Q: The target is a putative GNAT-family acetyltransferase from Flavobacteriia, possibly just one domain of it, with this sequence: MYSISPLKDNQLSIVRDLAFKIWPNAYGQILSSEQLEYMLNKFYSIDALVQQLQKGQCFFIIEDNSEAIGFLAYEINCNESNQLKIHKIYVLDTYQGKGVGRLLIDFAIETAKRKLQKGVFLNVNKFNKAQFFYEKLGFTIVKDEVIDIGNNFVMDDYVMELPLF

The starting design is a 68-residue minibinder: DTTYVKIVVITEDGDEYENYLIVPNPDNIKEVTHELIEDDDPDYYTAEVTLTDKDGNETTYDLRFRKR

Modelled complex:
Amino acid sequence: MYSISPLKDNQLSIVRDLAFKIWPNAYGQILSSEQLEYMLNKFYSIDALVQQLQKGQCFFIIEDNSEAIGFLAYEINCNESNQLKIHKIYVLDTYQGKGVGRLLIDFAIETAKRKLQKGVFLNVNKFNKAQFFYEKLGFTIVKDEVIDIGNNFVMDDYVMELPLF
Amino acid sequence: DTTYVKIVVITEDGDEYENYLIVPNPDNIKEVTHELIEDDDPDYYTAEVTLTDKDGNETTYDLRFRKR
Repeated sequence: MYSISPLKDNQLSIVRDLAFKIWPNAYGQILSSEQLEYMLNKFYSIDALVQQLQKGQCFFIIEDNSEAIGFLAYEINCNESNQLKIHKIYVLDTYQGKGVGRLLIDFAIETAKRKLQKGVFLNVNKFNKAQFFYEKLGFTIVKDEVIDIGNNFVMDDYVMELPLF
Repeated sequence: DTTYVKIVVITEDGDEYENYLIVPNPDNIKEVTHELIEDDDPDYYTAEVTLTDKDGNETTYDLRFRKR
């Protein structure tokens, strides 16, 4: 039985630990080991996660029989756009191909509908095969974006959007 | 397109735990109830969640969560 729940303040380490397990396989053929380690420490330290919560990201954990297997973070009305931005969506490798990513996306879409957002959008690295997963769900590329993440590293992304209204 | 049933577990201390259970045929569920049951780990609660469908069939799940 899968369940989704809002992240409690004392559970930030669950998100960090999941990210450290997931990112090497998700990004290991896209990012250098140096960039991967830099980004994990920069964005998934406890202090970084606290700041993301304070800036308006809402975090959720998905569990299989009370075992954490993935997480979702989104922001409603991101930058006053009247759109929900999915900041994070990650699932353990052992749960790939079981529809878990679809459950998390459907949860975010249902939230966006309930909050009367005109759409859902996300950034995905141009070389990440997750782009095809989002395309099958009806997302389309609306622009390119190069993000400076510091230390002379960049993320070369597509911005993908799903209109709702 | 709803794939879940929302439940709010209320503990004896009055704390609320919001959960979204992924269940078969959620539109066919007419009632969701819960009962706290004993957990061997003092840092955890277990709730026995009962789903009743429109035909009156009951299905139970154990939902375990860490205390605040």

Where do they meet?

A: At the target's strand from Y2 to P6, its helix residues L103, D106, F107 and E110, and nearby loops. The binder's second strand pairs with the target's, Y20 and V-shaped isoleucine I22 making backbone hydrogen bonds to target I4 and Y2, while binder Y4 rests against target F107. All structures and binding effects here are computed, not measured.

Q: Taking that as the working design, what's the verdict on the binder replacements E16K, I22W, Y61L and D62H?

A: Very unfavourable, with far weaker predicted binding. I22 lies against target Y2 and L103, where tryptophan may be too bulky, and Y61 covers target M1. The mutant has no reliable placement, so the cause is uncertain.

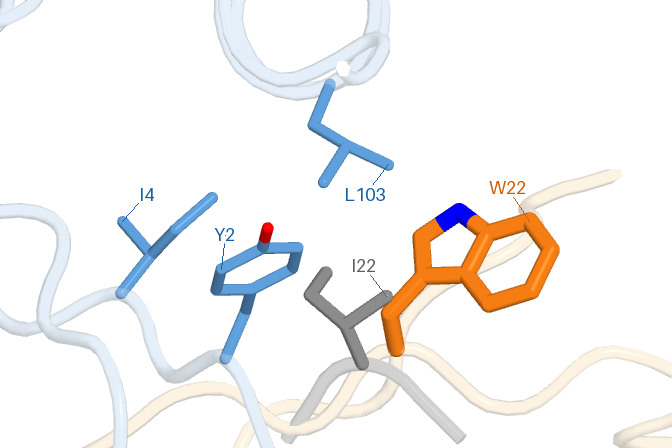
I22W, overlaid on the earlier pose, near target Y2, I4 and L103, with the old side chain gray, the new orange and the target blue. Each close-up shows one of several predicted models, with close polar atoms joined by dashes; the text follows the consensus of the predictions, so the two can differ.

Q: Rate Y4F, N19M, L21M and R68I as positive, negative or null for affinity.

A: Null, as predicted, so the working design stays. F4 extends from target F107 to I4, L103, D106 and E110, M21 still meets target M1, and I68 removes a like charge beside target K8. Binder R64 loses its hydrogen bond to target S66, perhaps offsetting those gains.

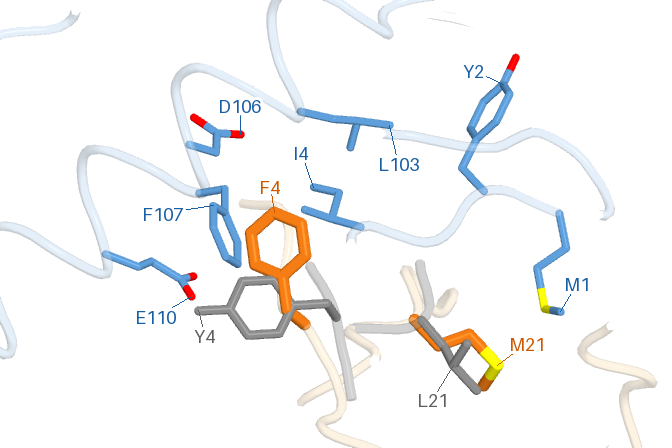
Y4F and L21M with target M1, I4, L103 and F107.

Q: Predict the outcome of Y20F, I22V, Y61F and L63I on complex formation.

A: It is predicted to be strongly disfavoured. Both strand-pairing residues change, along with Y61 beside target M1. These replacements are conservative, and with no dependable pose, contacts cannot explain the drop.

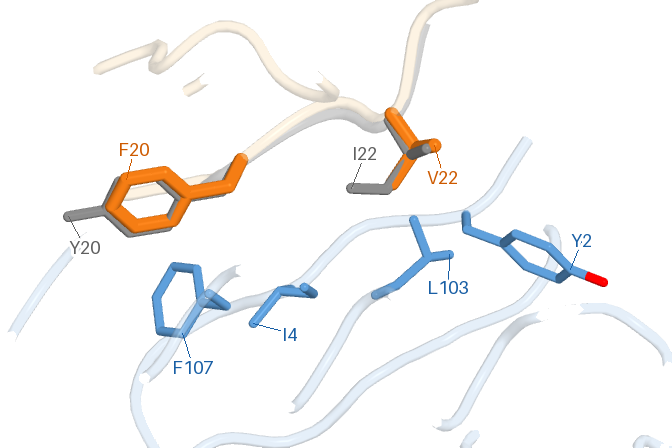
Y20F and I22V with target Y2, I4, L103 and F107.

Q: Is the mutant with T2S, Y4F, E18P and I22L a weaker or stronger partner?

A: Much weaker in the model, and its placement is uncertain. Leucine lacks isoleucine's beta branch, which favours strands, so pairing with target Y2 might suffer. With four changes, that is only a guess.

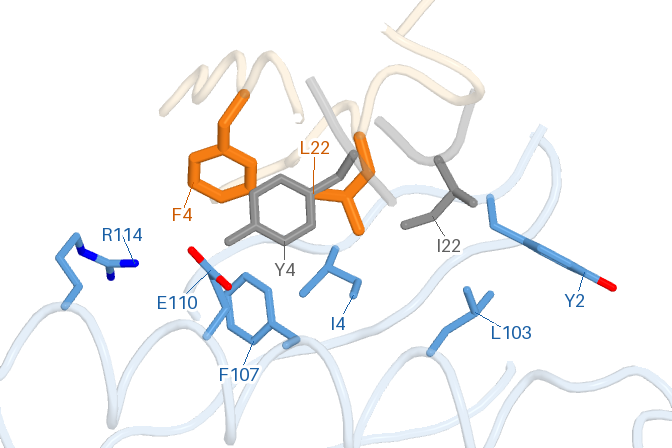
Y4F and I22L, overlaid on the earlier pose, near target Y2, L103 and F107.

Q: How would T3Y, Y4F, E18T and Y20I change the interaction?

A: They are expected to weaken it greatly, leaving no trustworthy pose. Y20 spreads its ring over target I4 and F107, which isoleucine may cover poorly, though the other replacements could also matter.

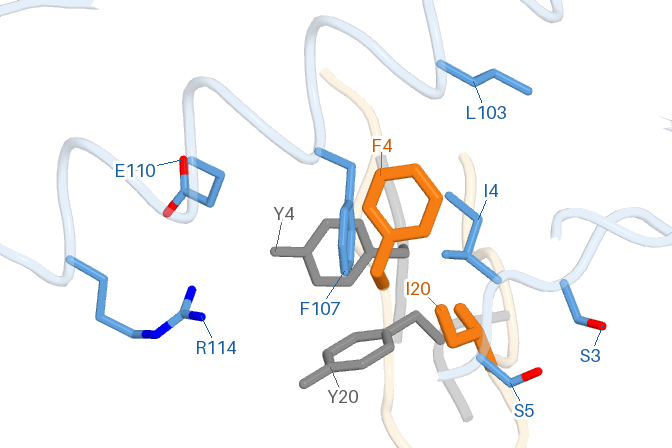
Y20I and Y4F, overlaid on the earlier pose, near target I4 and F107.

Q: What's the verdict on Y4F, I22V and R68Y?

A: Favourable: predicted binding improves, and this becomes the working design. F4 reaches target I4, D106 and E110 as well as F107, while V22 preserves the strand pairing. Y68 lies against target K8 and Q11, replacing a positive charge that probably repels the lysine, although binder Y17 leaves K8. No single replacement can take the credit.

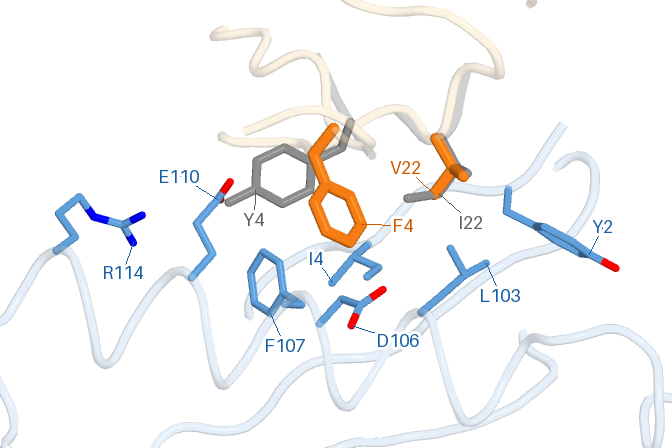
Y4F and I22V with target Y2, I4, L103 and F107.

Q: Rate D1N with F4L for affinity.

A: Strongly negative, the prediction says, with no settled pose. D1 only grazes target E110, whereas F4 sits among target I4, D106, F107 and E110. Losing that broad, flat ring is the likelier cause.

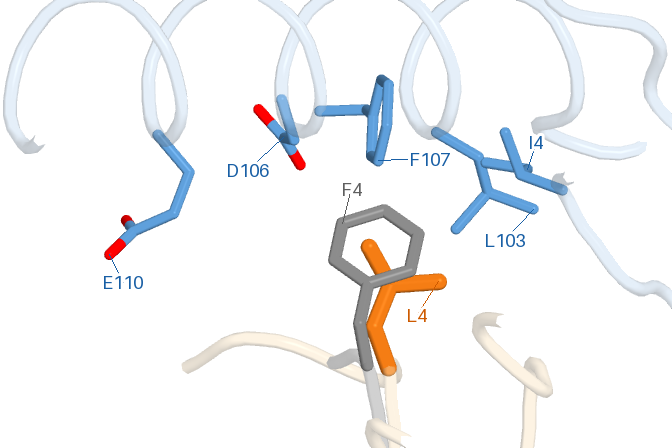
F4L with target I4, L103, D106, F107 and E110.

Q: Predict the outcome of D62N and R64K.

A: Complex formation is predicted to be disfavoured. N62 gives up faint contacts with target M1 and S66, but K64 stays against S66 and adds a backbone hydrogen bond. The contacts don't account for the decline.

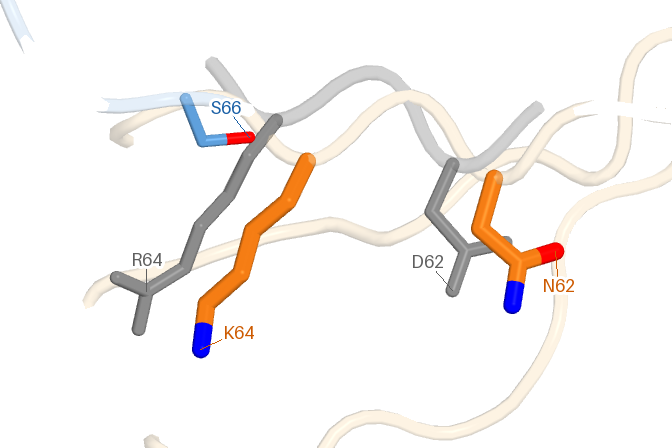
R64K and D62N near target S66.

Q: Does T2S, T3P, I7V and E18P make a weaker or stronger partner?

A: Stronger, by prediction, and all four join the working design. S2 gains a hydrogen bond to target E110, while P3 and F4 now settle against target L103. P18 keeps the contact with target P6, and V7 has no lasting contact. Proline may help by stiffening the binder's opening loop beside a nonpolar patch.

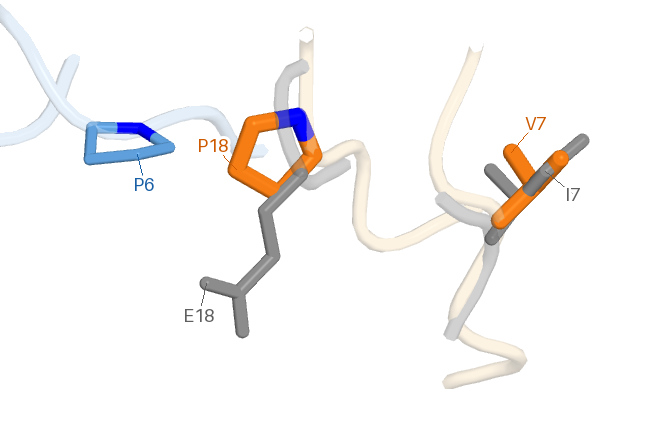
E18P and I7V, with target P6.

Q: How would F4M and L21Y change the interaction?

A: They would weaken it sharply in the model, which cannot place the mutant with confidence. A flexible chain replaces the ring beside target F107, and a larger ring replaces the leucine against target M1. Either could spoil the fit.

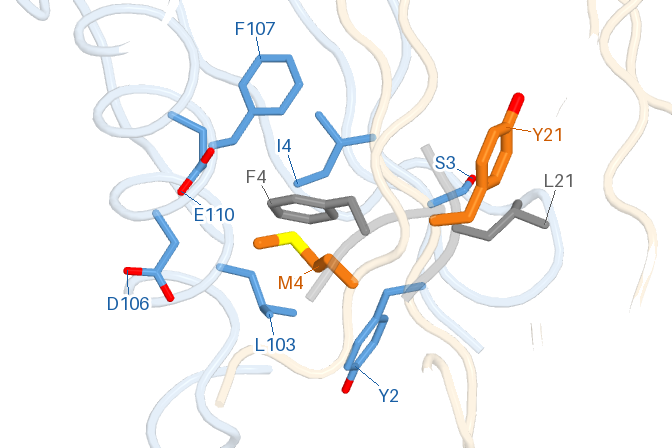
F4M and L21Y with target Y2, S3, I4 and F107.

Q: What's the verdict on F4W, R64L and Y68Q?

A: Very unfavourable for predicted binding, with no reliable pose. Tryptophan may overfill the space by target I4 and F107. The residues meeting target S66, K8 and Q11 also change, so the blame cannot be assigned.

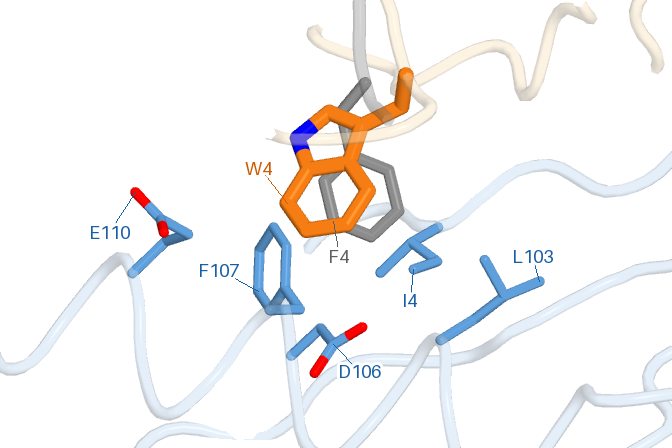
F4W with target I4, L103, D106, F107 and E110.

Q: Rate F4M with R64K.

A: Strongly negative, according to the prediction. M4 still reaches target I4, L103 and F107 but loses D106, while K64 keeps the hydrogen bond to target S66. Methionine may fill the site less well than a ring, though R64K also appears in an earlier, weaker-ranked mutant.

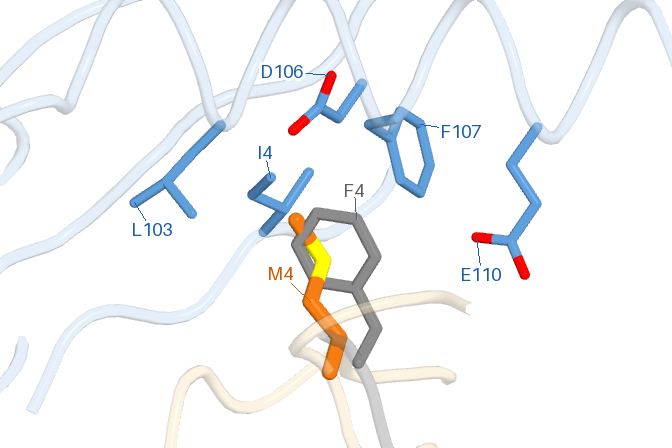
F4M with target I4, L103, D106, F107 and E110.

Q: Predict the outcome of Y20F, K67E and Y68Q.

A: Complex formation is predicted to be disfavoured. F20 retains the contacts with target I4 and F107, and E67 gains a backbone hydrogen bond to target N10. Q68 keeps target K8 but loses Q11, so the missing ring may cost something, as might the missing hydroxyl at binder position 20.

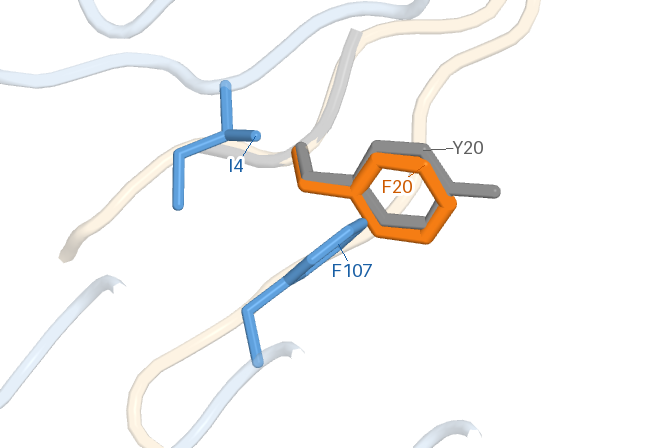
Y20F with target I4 and F107.

Q: Is the N19D, L21I, R64E and Y68H mutant a weaker or stronger partner?

A: A far weaker one is predicted, with its position unresolved. N19 and L21 lie on the pairing strand, where aspartate is generally a poor fit. The charge next to target S66 also reverses and the ring against target K8 shrinks, so no cause stands out.

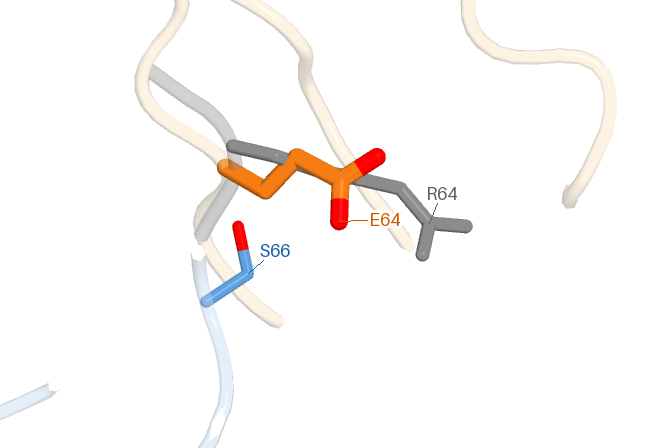
R64E, overlaid on the earlier pose, near target S66.

Q: How would V22W and R64S change the interaction?

A: They are expected to weaken it greatly, and no credible pose emerges. Both mutants with W22 fare this way, suggesting little room against target Y2 and L103. Shortening R64 beside target S66 may contribute.

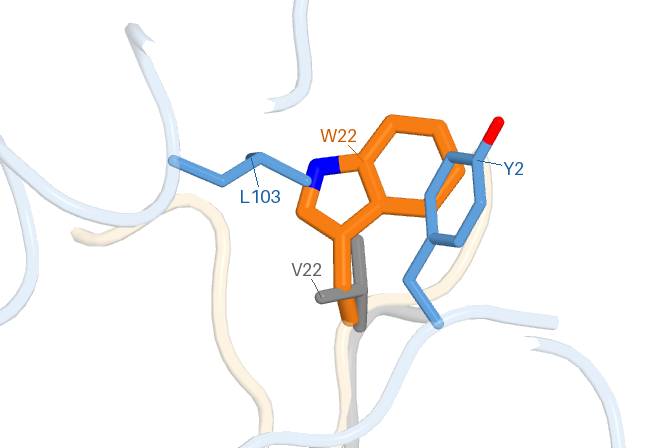
V22W with target Y2 and L103.

Q: What's the verdict on P26A and Y44F?

A: Favourable: computed binding improves, and both enter the working design. Neither position, one in a loop and one on the fourth strand, holds a steady target contact before or after. Any benefit is presumably indirect, perhaps through the binder's own fold.

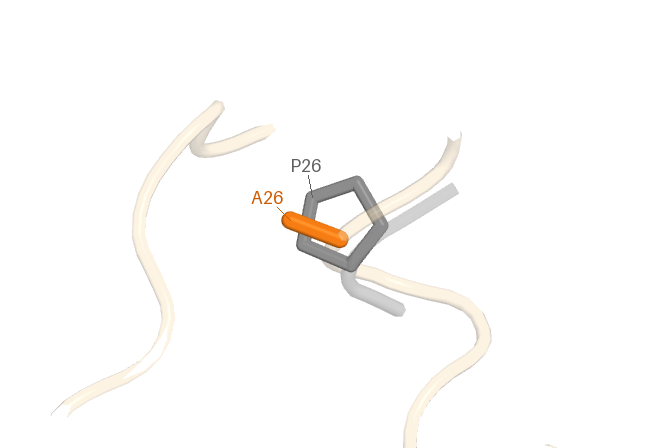
P26A, with no target residue near enough to draw.

Q: Rate P3D, L63I and R66L.

A: Strongly negative for predicted affinity. D3 gives up proline's contact with target L103 and puts a negative charge near target D106, which probably repels it. Binder I63 and L66 only brush the target.

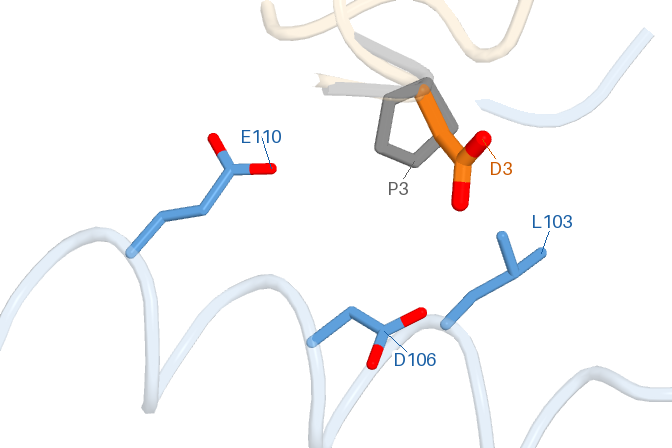
P3D with target L103, D106 and E110.

Q: Predict the outcome of P3R and R66W.

A: Complex formation is predicted to be strongly disfavoured. R3 still meets target L103, and binder W66 loses only a faint contact with target Q11, so contacts explain little. Proline's rigidity may matter, but both mutants that remove it also replace binder R66.

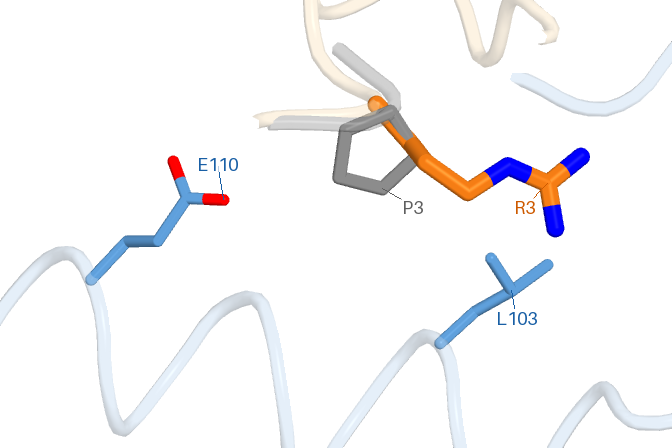
P3R with target L103 and E110.

Q: Which design comes out best overall?

A: The one carrying T2S, T3P, Y4F, I7V, E18P, I22V, P26A, Y44F and R68Y. It is predicted to bind far better than the start, with a confidently modelled interface: DSPFVKVVVITEDGDEYPNYLVVPNADNIKEVTHELIEDDDPDFYTAEVTLTDKDGNETTYDLRFRKY

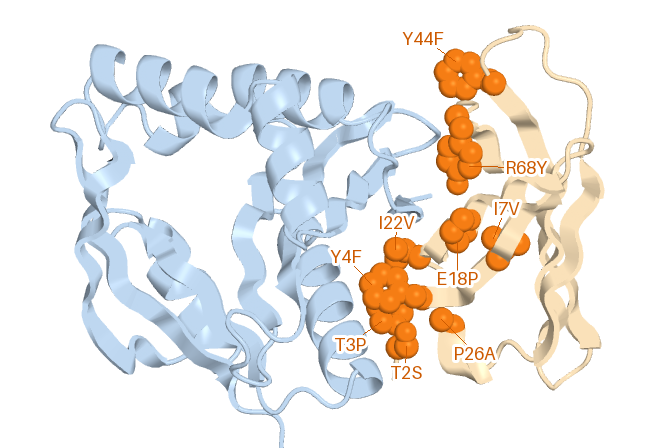
The final complex, with the target pale blue, the binder pale orange and side chains that differ from the start as orange spheres.

Q: What does this target want from a binder?

A: The predictions favour a strand that pairs with target Y2 and I4, with tyrosine at binder position 20 and a compact, beta-branched residue such as valine at 22. They favour phenylalanine at 4, against target I4, L103, D106, F107 and E110, preceded by S2 bonding to target E110 and P3 beside target L103. Around that core, binder P18 meets target P6, L21 and Y61 cover target M1, R64 bonds to target S66, and an uncharged Y68 ring lies against target K8 and Q11.

They disfavour leucine, methionine or tryptophan at binder position 4, tryptophan at 22, replacing P3 or R64, and an acidic side chain near target D106. Since every mutant combines replacements, each of these preferences remains an inference.